Interviewer: The target is a multicopper oxidase domain-containing protein from Clostridium, possibly just one domain of it.

Target sequence: MTKVTYNLTFKMPHFNFFTMNGKCYPSTDPLEVCYGDTVKVRFCNIQIHHHPIHLHGHQFKVVGADGFPIRKETQIYKNTILVASEETWAIEFIAKNPGIWPMHCHMPHHVTNNAAPGVGGMFTTVNYIDK

Starting minibinder sequence: MSLRERLREALRKVREEGKPQQLKVPSKKDGSYLTITMRRSVRESGFVVVLVEYYDSKGKLKDSHMSILPLEGDEAVDWIERLARKYLQ

Backbone model:
């Protein structure tokens, strides 16, 4: 069982371009995981907008807020976490559901590329790979 | 120009001009680097939001830190320098 950590920073380098790590879908990097991995995702939101982040196919524990760990006894399971402006959060899930699963902001405007048709913006995937 | 001098100038622009600033600080040892993004907080007047991102030599984001710190004084500069020492030694 391997622990992997991904960092997703929410930046808006140009008006109306909502990004993960400075990229808009389909240019966002997938989170590549192996079956059985403990996957930690750290979010940093430097945008002025609030982002409800939804992960398909998994529930995750909320394990950190604003750089501080959350005690195990108070960690809750969710499939969506609100990352407000100027906040950081950390989540953790176990990779036990093989497939390709979206992870994205649940605000429809934030998953576009400057309001162009089709999926863009703050959208990536969790991809199961063989190692 | 030293990292502290670059940071003080960037923070002065954030404080006085309200313009977001970004610096890139390369490692002298390998191709890794930090980016440091700074803007006025929209939640708390007189504060700066600082995002420090560490990239490996292939440009992969390996770590990130964000904090809200006072614009006046050296607390933001000191915080950023501690992270620079951590990642760029």
């Amino acid at each position: 069982m391997t622990k992997v950590t991904y960092n997703l920073t929410f930046k808006m380098p140009h008006f109306n371009f909502f990004t993960m790590n400075g990229k808009c879908y389909p240019s966002t990097d997938p989170l590549e995981v192996c079956y059985g991995d403990t996957v930690k995702v750290r979010f940093c939101n430097i945008q002025i907008h609030h982002h409800p982040i939804h992960l398909h196919g998994h529930q995750f524990k909320v394990v950190g807020a604003d750089g501080f760990p959350i005690r195990k006894e108070t960690q809750i399971y969710k499939n969506t976490i609100l990352v407000a402006s100027e906040e950081t959060w950390a989540i953790e899930f176990i990779a036990k559901n093989p497939g390709i699963w979206p992870m994205h902001c649940h605000m429809p405007h934030h998953v576009t590329n400057n309001a162009a048709p089709g999926v863009g913006g703050m959208f990536t995937t969790v991809n199961y790979i063989d190692k | 120009m030293s990292l502290r001098e670059r940071l003080r100038e960037a923070l002065r622009k954030v404080r006085e001009e309200g313009k977001p600033q970004q610096l890139k600080v390369p490692s002298k040892k390998d191709g890794s680097y930090l980016t440091i993004t700074m803007r006025r907080s929209v939640r708390e007047s007189g504060f700066v939001v600082v995002l420090v991102e560490y990239y490996d030599s292939k440009g992969k984001l390996k770590d990130s830190h964000m904090s809200i710190l006072p614009l006046e004084g050296d607390e933001a500069v000191d915080w950023i320098e501690r992270l620079a020492r951590k990642y760029l030694q």

Designer: Every structure and binding outcome here is a prediction; none is measured.

Interviewer: Does R39V/R43A/L61E reduce the binder's predicted affinity?

Designer: Yes, sharply, and no reliable bound arrangement emerges. In the starting design, our reference, Arg39 on strand 2 and the loop residue Arg43 form salt bridges with the target's Glu86 and Glu87, while Leu61, in another loop, rests against its Asn7 and Asn21. Removing both positive charges plausibly hurts, but the three changes share the blame.

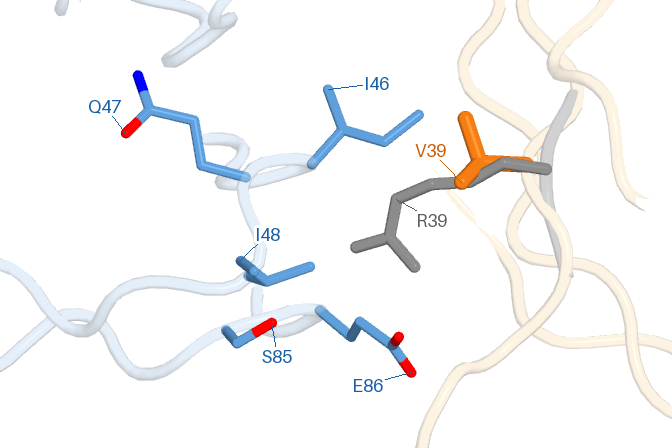
R39V, overlaid on the earlier pose, with the old side chain gray, the new one orange and target residues, including Ile46 and Glu86, blue. These views use one predicted model apiece and draw its polar contacts as dashes; the description keeps to bonds found in a majority of the models.

Interviewer: True or false: L51V/K62R/D63E changes predicted binding very little.

Designer: False; it deteriorates badly. Leu51 on strand 3 reaches the target's Thr9, Lys11, Cys44 and Ile46, but valine reaches only Ile46. The two strand 4 replacements keep their contacts, though the binder's Ser64 loses a hydrogen bond. The shorter hydrophobic side chain is my suspect, without being isolated.

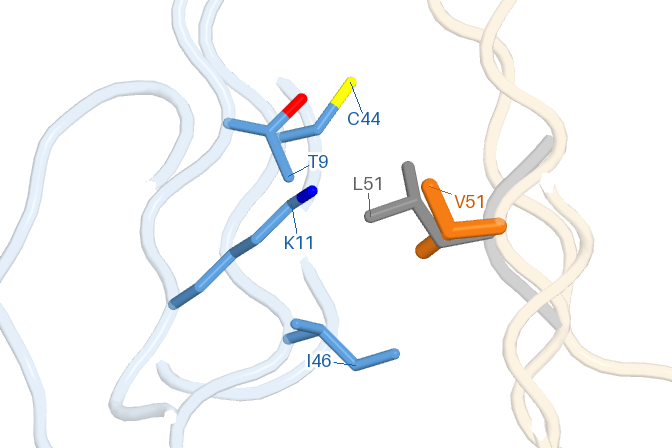
L51V beside target Thr9, Lys11, Cys44 and Ile46.

Interviewer: Is S64N a predicted improvement or regression?

Designer: A regression. Ser64 on strand 4 hydrogen-bonds to the target's Asn7. Asparagine trades that for bonds to target Thr9 and Arg42, and the binder's Leu51 loses touch with target Lys11. New hydrogen bonds may not repay the cost of shedding water and disturbing neighbors.

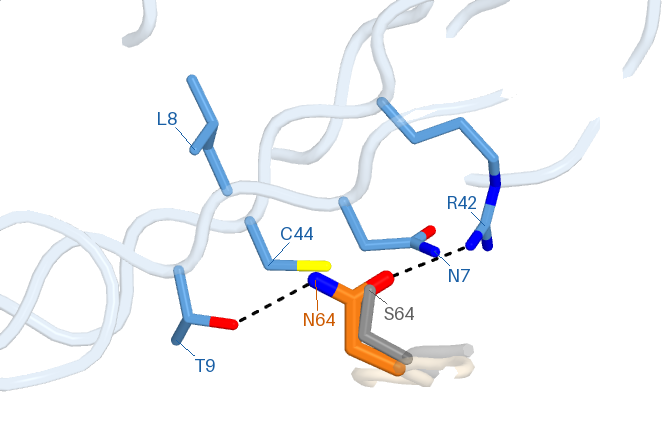
S64N beside target Asn7, Thr9, Arg42 and Cys44.

Interviewer: So if I introduce R43N/D63L/I68Y, does predicted binding go down?

Designer: Yes, it drops steeply. Two salt bridges disappear: binder Arg43 with target Glu87, and binder Asp63 with target Arg42. Asn43 still makes hydrogen bonds, but Leu63 only grazes the target, and Tyr68 on strand 4 finds no lasting contact. The lost charge pairs are a plausible joint cause.

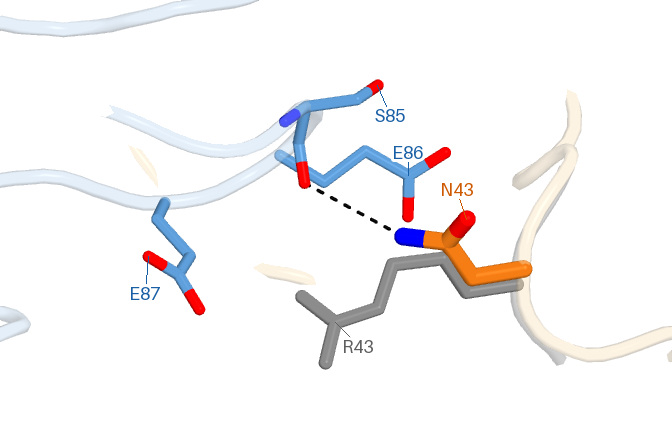
R43N beside target Ser85, Glu86 and Glu87.

Interviewer: True or false: S64D would cost the binder some predicted binding.

Designer: True, binding is lost in the prediction. Aspartate gains a salt bridge to the target's Arg42 and a hydrogen bond to its Thr9, but gives up serine's contacts with its Asn7. The binder's Leu51 and Glu53 also lose packing. As with asparagine, the new polar contacts apparently don't compensate.

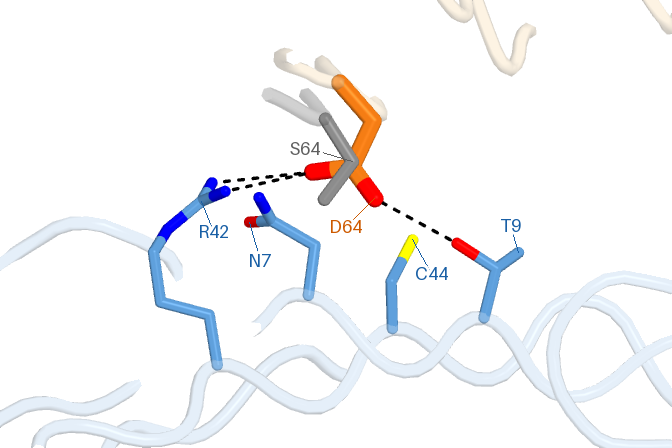
S64D beside target Asn7, Thr9, Arg42 and Cys44.

Interviewer: Does T35I reduce the predicted affinity?

Designer: No, it raises it, and this variant becomes the reference. Position 35 on strand 2 has no steady contact with the target before or after, so the contacts don't explain the gain. Isoleucine suits β-strands and might support the binder's own sheet, but that is conjecture.

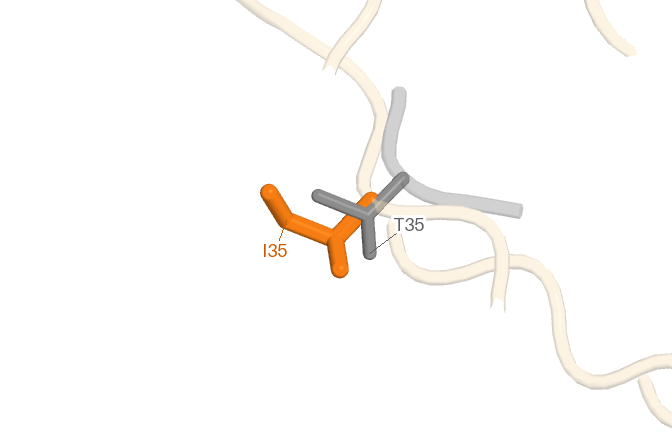
T35I, with no target residue near enough to draw.

Interviewer: True or false: compared with the new reference, D63N changes predicted binding very little.

Designer: False; it deteriorates. Asparagine keeps roughly the same shape and hydrogen-bonds to the target's Asn7 and Arg42, but cannot keep the salt bridge to that arginine. The binder's Leu51 and Glu53 lose contacts too. I infer that the negative charge matters here.

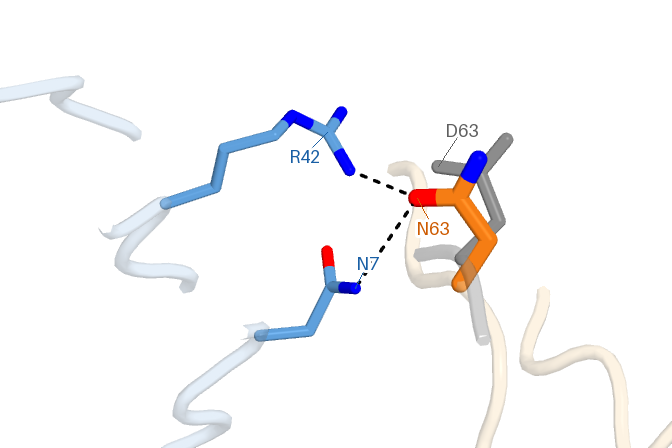
D63N beside target Asn7 and Arg42.

Interviewer: Is R39W an improvement or a regression in predicted binding?

Designer: A large regression, with no dependable placement on the target. Arg39 hydrogen-bonds to the backbone of target Ile46 and Gln47 while pairing with its Glu86. A rigid, uncharged tryptophan probably cannot replace that network, though there is no trustworthy structure to confirm why.

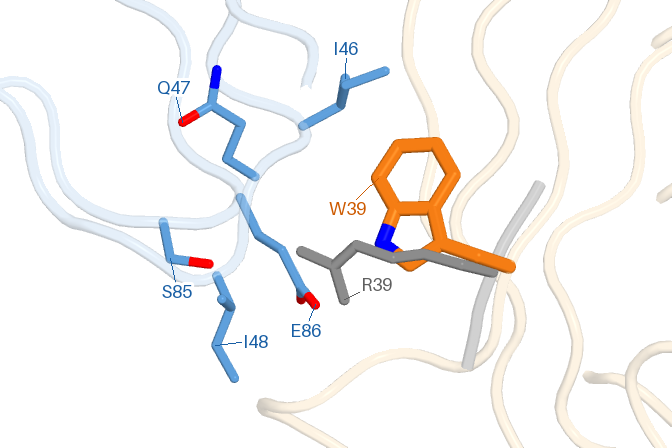
R39W with target Ile46, Gln47 and Glu86.

Interviewer: So if I introduce I68K, does predicted binding go down?

Designer: No, it goes up, and Lys68 joins Ile35 in the reference. Isoleucine only skims the target's Glu86, whereas lysine lies against it and forms a salt bridge. A long, positive side chain seems well matched to this acidic spot.

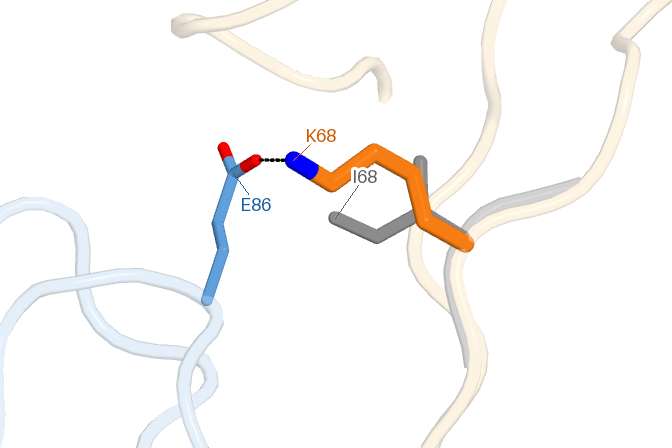
I68K beside target Glu86.

Interviewer: True or false: L61E alone would cost some predicted binding.

Designer: True, it is predicted to weaken. Leucine sits against the target's Asn7 and Asn21, which glutamate hardly reaches, and the binder's Arg39 and Leu51 lose some contacts as well. Even polar target residues offer surface to cover, and a charged side chain may prefer the water.

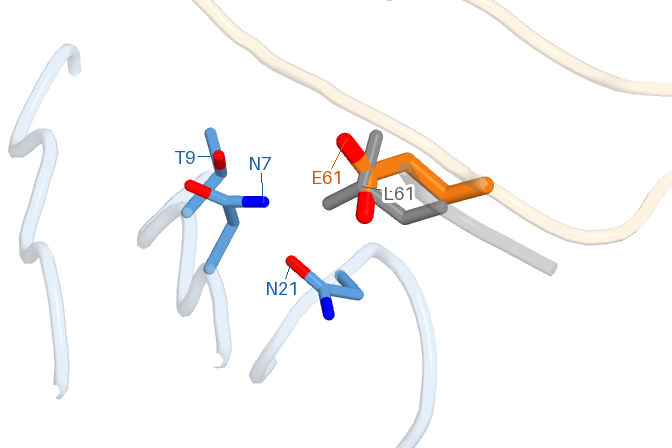
L61E beside target Asn7, Thr9 and Asn21.

Interviewer: Does E53D reduce the predicted affinity?

Designer: Yes, it does. Glu53 on strand 3 hydrogen-bonds to the target's Thr9, lies against Thr9 and Lys11, and forms a salt bridge with that lysine. Aspartate, one carbon shorter, keeps only the bridge, and the binder's Ser64 loses its bonds to target Asn7. Reach appears to matter alongside charge.

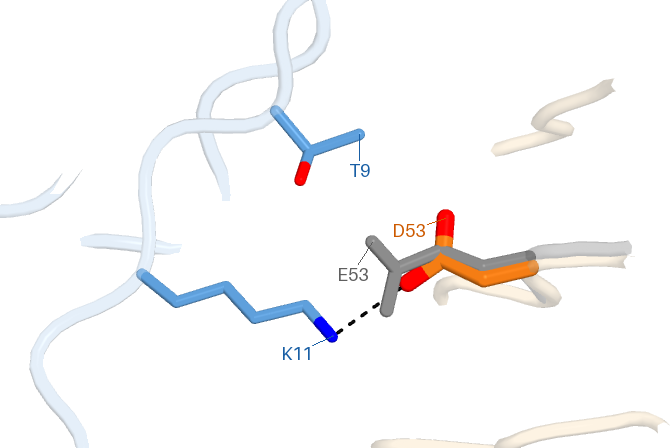
E53D beside target Thr9 and Lys11.

Interviewer: True or false: M66A changes predicted binding very little.

Designer: False; it deteriorates greatly. Met66 on strand 4 nestles between two stretches of the target, Cys44 to Ile46 and Glu86 to Thr88. Alanine touches only Cys44, and the binder's Arg39 and Lys68 also lose contacts. Removing that long, flexible side chain likely leaves a gap in the interface.

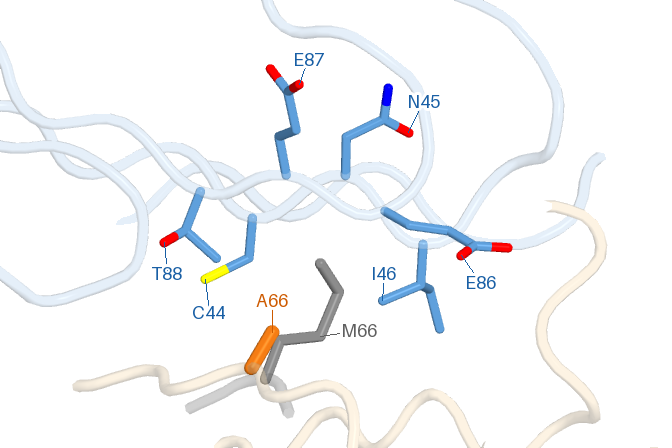
M66A among target Cys44, Asn45, Ile46, Glu86, Glu87 and Thr88.

Interviewer: Is F47R/L61V/S64F a predicted improvement or regression?

Designer: An improvement, and all three changes enter the reference. Phe64 gives up serine's hydrogen bonding to target Asn7 but spreads across Asn7, Thr9, Arg42, Phe43, Cys44 and Thr88. Val61 keeps leucine's contacts and adds a backbone bond to that asparagine, while position 47 on strand 3 stays out of steady contact. The binder's Lys68 swaps its salt bridge for a bond to target Glu86's backbone. The ring's broad coverage is an appealing explanation, but no variant isolates it.

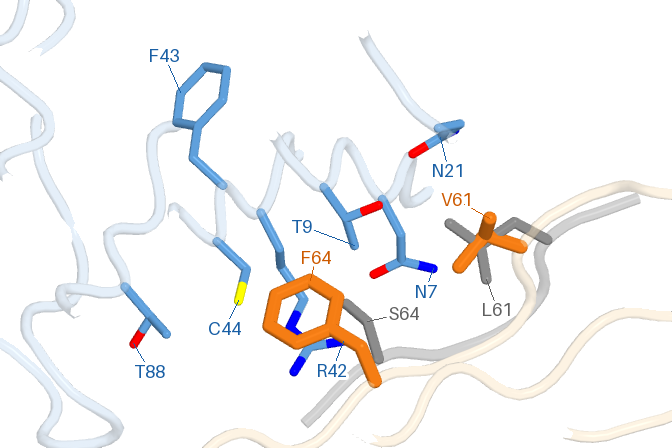
S64F and L61V with target Asn7, Thr9, Asn21, Arg42 and Cys44.

Interviewer: So if I introduce R39E, does predicted binding go down?

Designer: Yes, it drops. Glutamate touches the target's Ile46 but loses arginine's hydrogen bonds to Ile46, Gln47 and Ser85, along with the salt bridge to Glu86. It cannot donate those bonds, and it brings like charges together. As with tryptophan, arginine's network is probably what is missed.

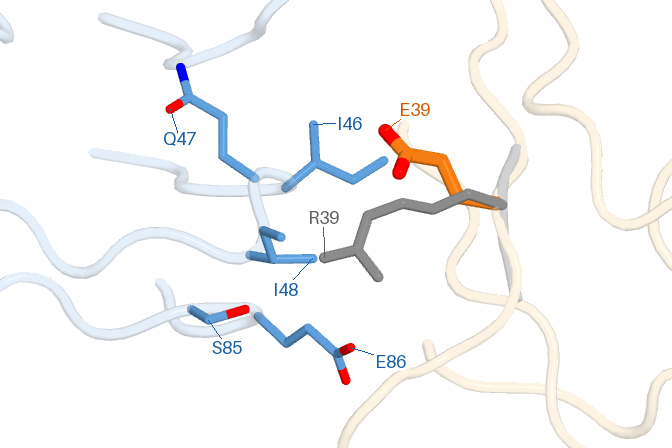
R39E beside target Ile46, Gln47, Ser85 and Glu86.

Interviewer: True or false: E53T/M66Q/K68L would cost some predicted binding.

Designer: True, the prediction is weaker. Thr53 scarcely meets the target's Thr9 and Lys11, and Leu68 only brushes its Glu86. Gln66 hydrogen-bonds to the backbone of target Asn45 and Glu86 but covers less than methionine. Each change gives something up, so I can't apportion the loss.

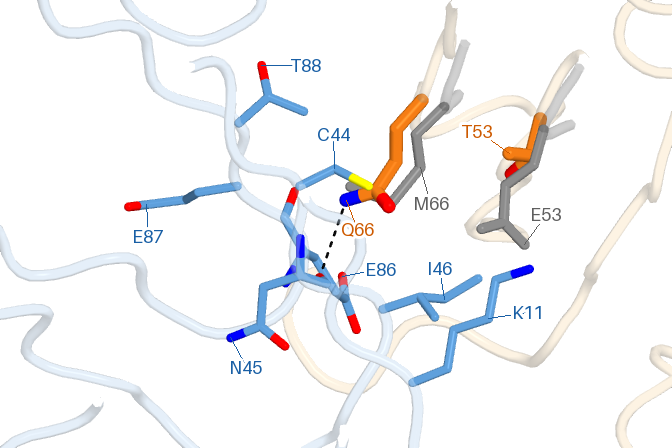
M66Q and E53T with target Lys11, Cys44, Asn45, Glu86 and Thr88.

Interviewer: Does Q22L/E53D/F64Y reduce the predicted affinity?

Designer: Yes, it reduces it. Leu22 on strand 1 gains contact with the target's Pro13, and Asp53 keeps most of glutamate's contacts this time. Tyr64, however, loses target Phe43 and the backbone bond to target Arg42. Its hydroxyl may fit poorly, but E53D already hurts alone in an earlier background, so tyrosine's role is uncertain.

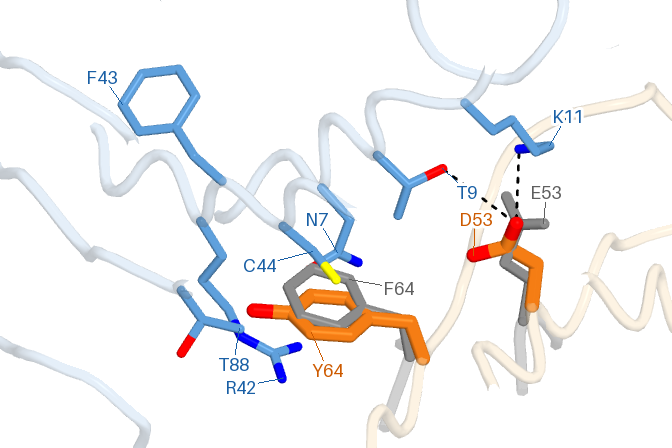
F64Y and E53D with target Thr9, Lys11, Arg42 and Phe43.

Interviewer: True or false: R43Y/V61L/F64Q changes predicted binding very little.

Designer: False; it deteriorates severely. Tyr43 lies against the target's Ser85 and Glu86 but loses arginine's hydrogen bond and its salt bridge to Glu87. Leu61 drops the backbone bond to target Asn7, and Gln64 covers less than the ring, missing target Phe43 and Thr88. Losses at both ends of the interface may add up.

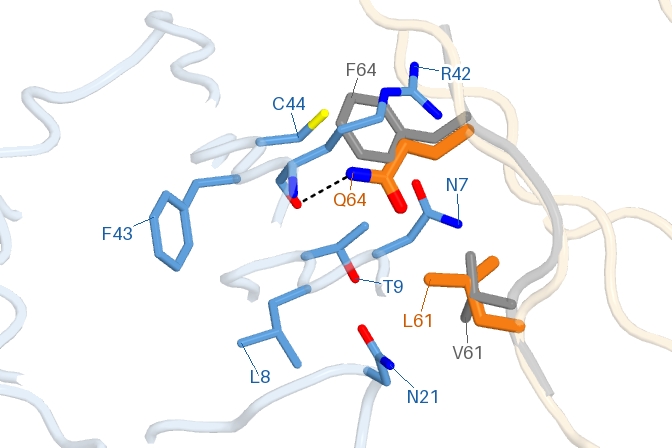
F64Q and V61L with target Asn7, Thr9, Asn21, Arg42 and Phe43.

Interviewer: Is R40Y a predicted improvement or regression?

Designer: Neither; it performs on par, and the reference keeps Arg40. That strand 2 arginine only grazes the target's Glu86, and tyrosine makes no lasting contact. Unlike Arg39 next door, it seems to have little to lose.

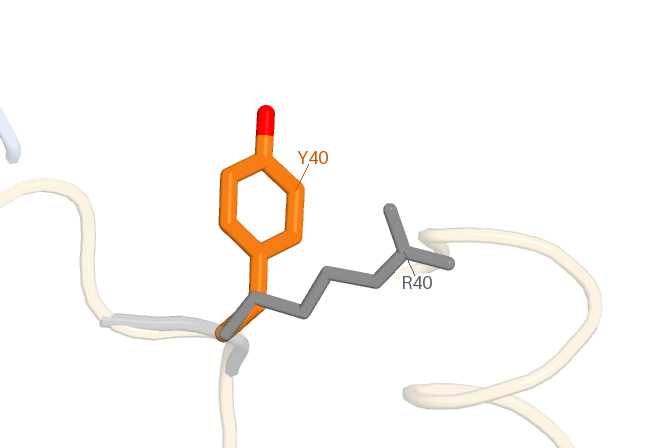
R40Y, with no target residue near enough to draw.

Interviewer: So if I introduce D63K/M66Q/K68H, does predicted binding go down?

Designer: Yes, it drops. Lys63 forfeits the salt bridge and puts a positive charge near the target's Arg42. Gln66 again covers less than methionine, while His68 still touches and hydrogen-bonds to target Glu86. The first two changes look likelier culprits, given how D63N and M66A fare, but they aren't separated here.

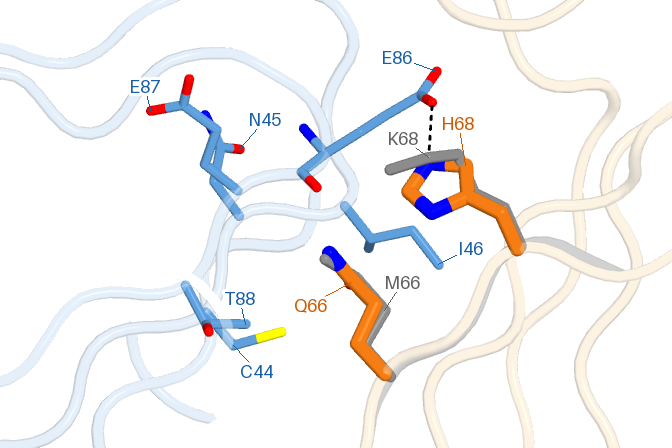
M66Q and K68H with target Cys44, Ile46, Glu86 and Thr88.

Interviewer: Which design comes out best overall?

Designer: The one carrying T35I/F47R/L61V/S64F/I68K. It is predicted to bind far better than the starting design, with a confidently modelled interface.

Final sequence: MSLRERLREALRKVREEGKPQQLKVPSKKDGSYLIITMRRSVRESGRVVVLVEYYDSKGKVKDFHMSKLPLEGDEAVDWIERLARKYLQ

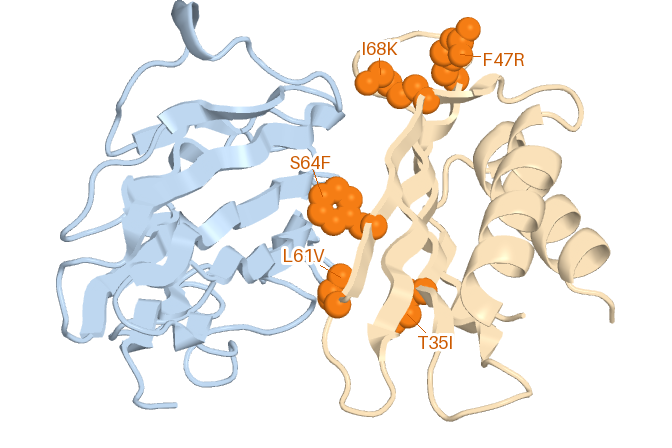
The final complex, target pale blue and binder pale orange, with side chains that differ from the start as orange spheres.

Interviewer: What does this target want from a binder?

Designer: The predictions favor a hydrophobic center around the target's Cys44 and Ile46: a long methionine at binder position 66 and, on evidence from combined changes, leucine at 51 and phenylalanine at 64. At the edge, they favor a nonpolar residue at 61 against target Asn7 and Asn21.

Around that center they favor complementary charges with enough reach. The binder's Arg39, Lys68 and probably Arg43 suit the target's Glu86 and Glu87. Binder Asp63 pairs with target Arg42, and binder Glu53 with target Lys11. Isoleucine at 35 helps for reasons the contacts don't show, while position 40 tolerates tyrosine.

They argue against replacing Arg39, shrinking the central side chains, shortening Glu53, neutralizing Asp63, or putting glutamate at 61. They also disfavor asparagine or aspartate at 64, where new polar contacts still leave predicted binding weaker.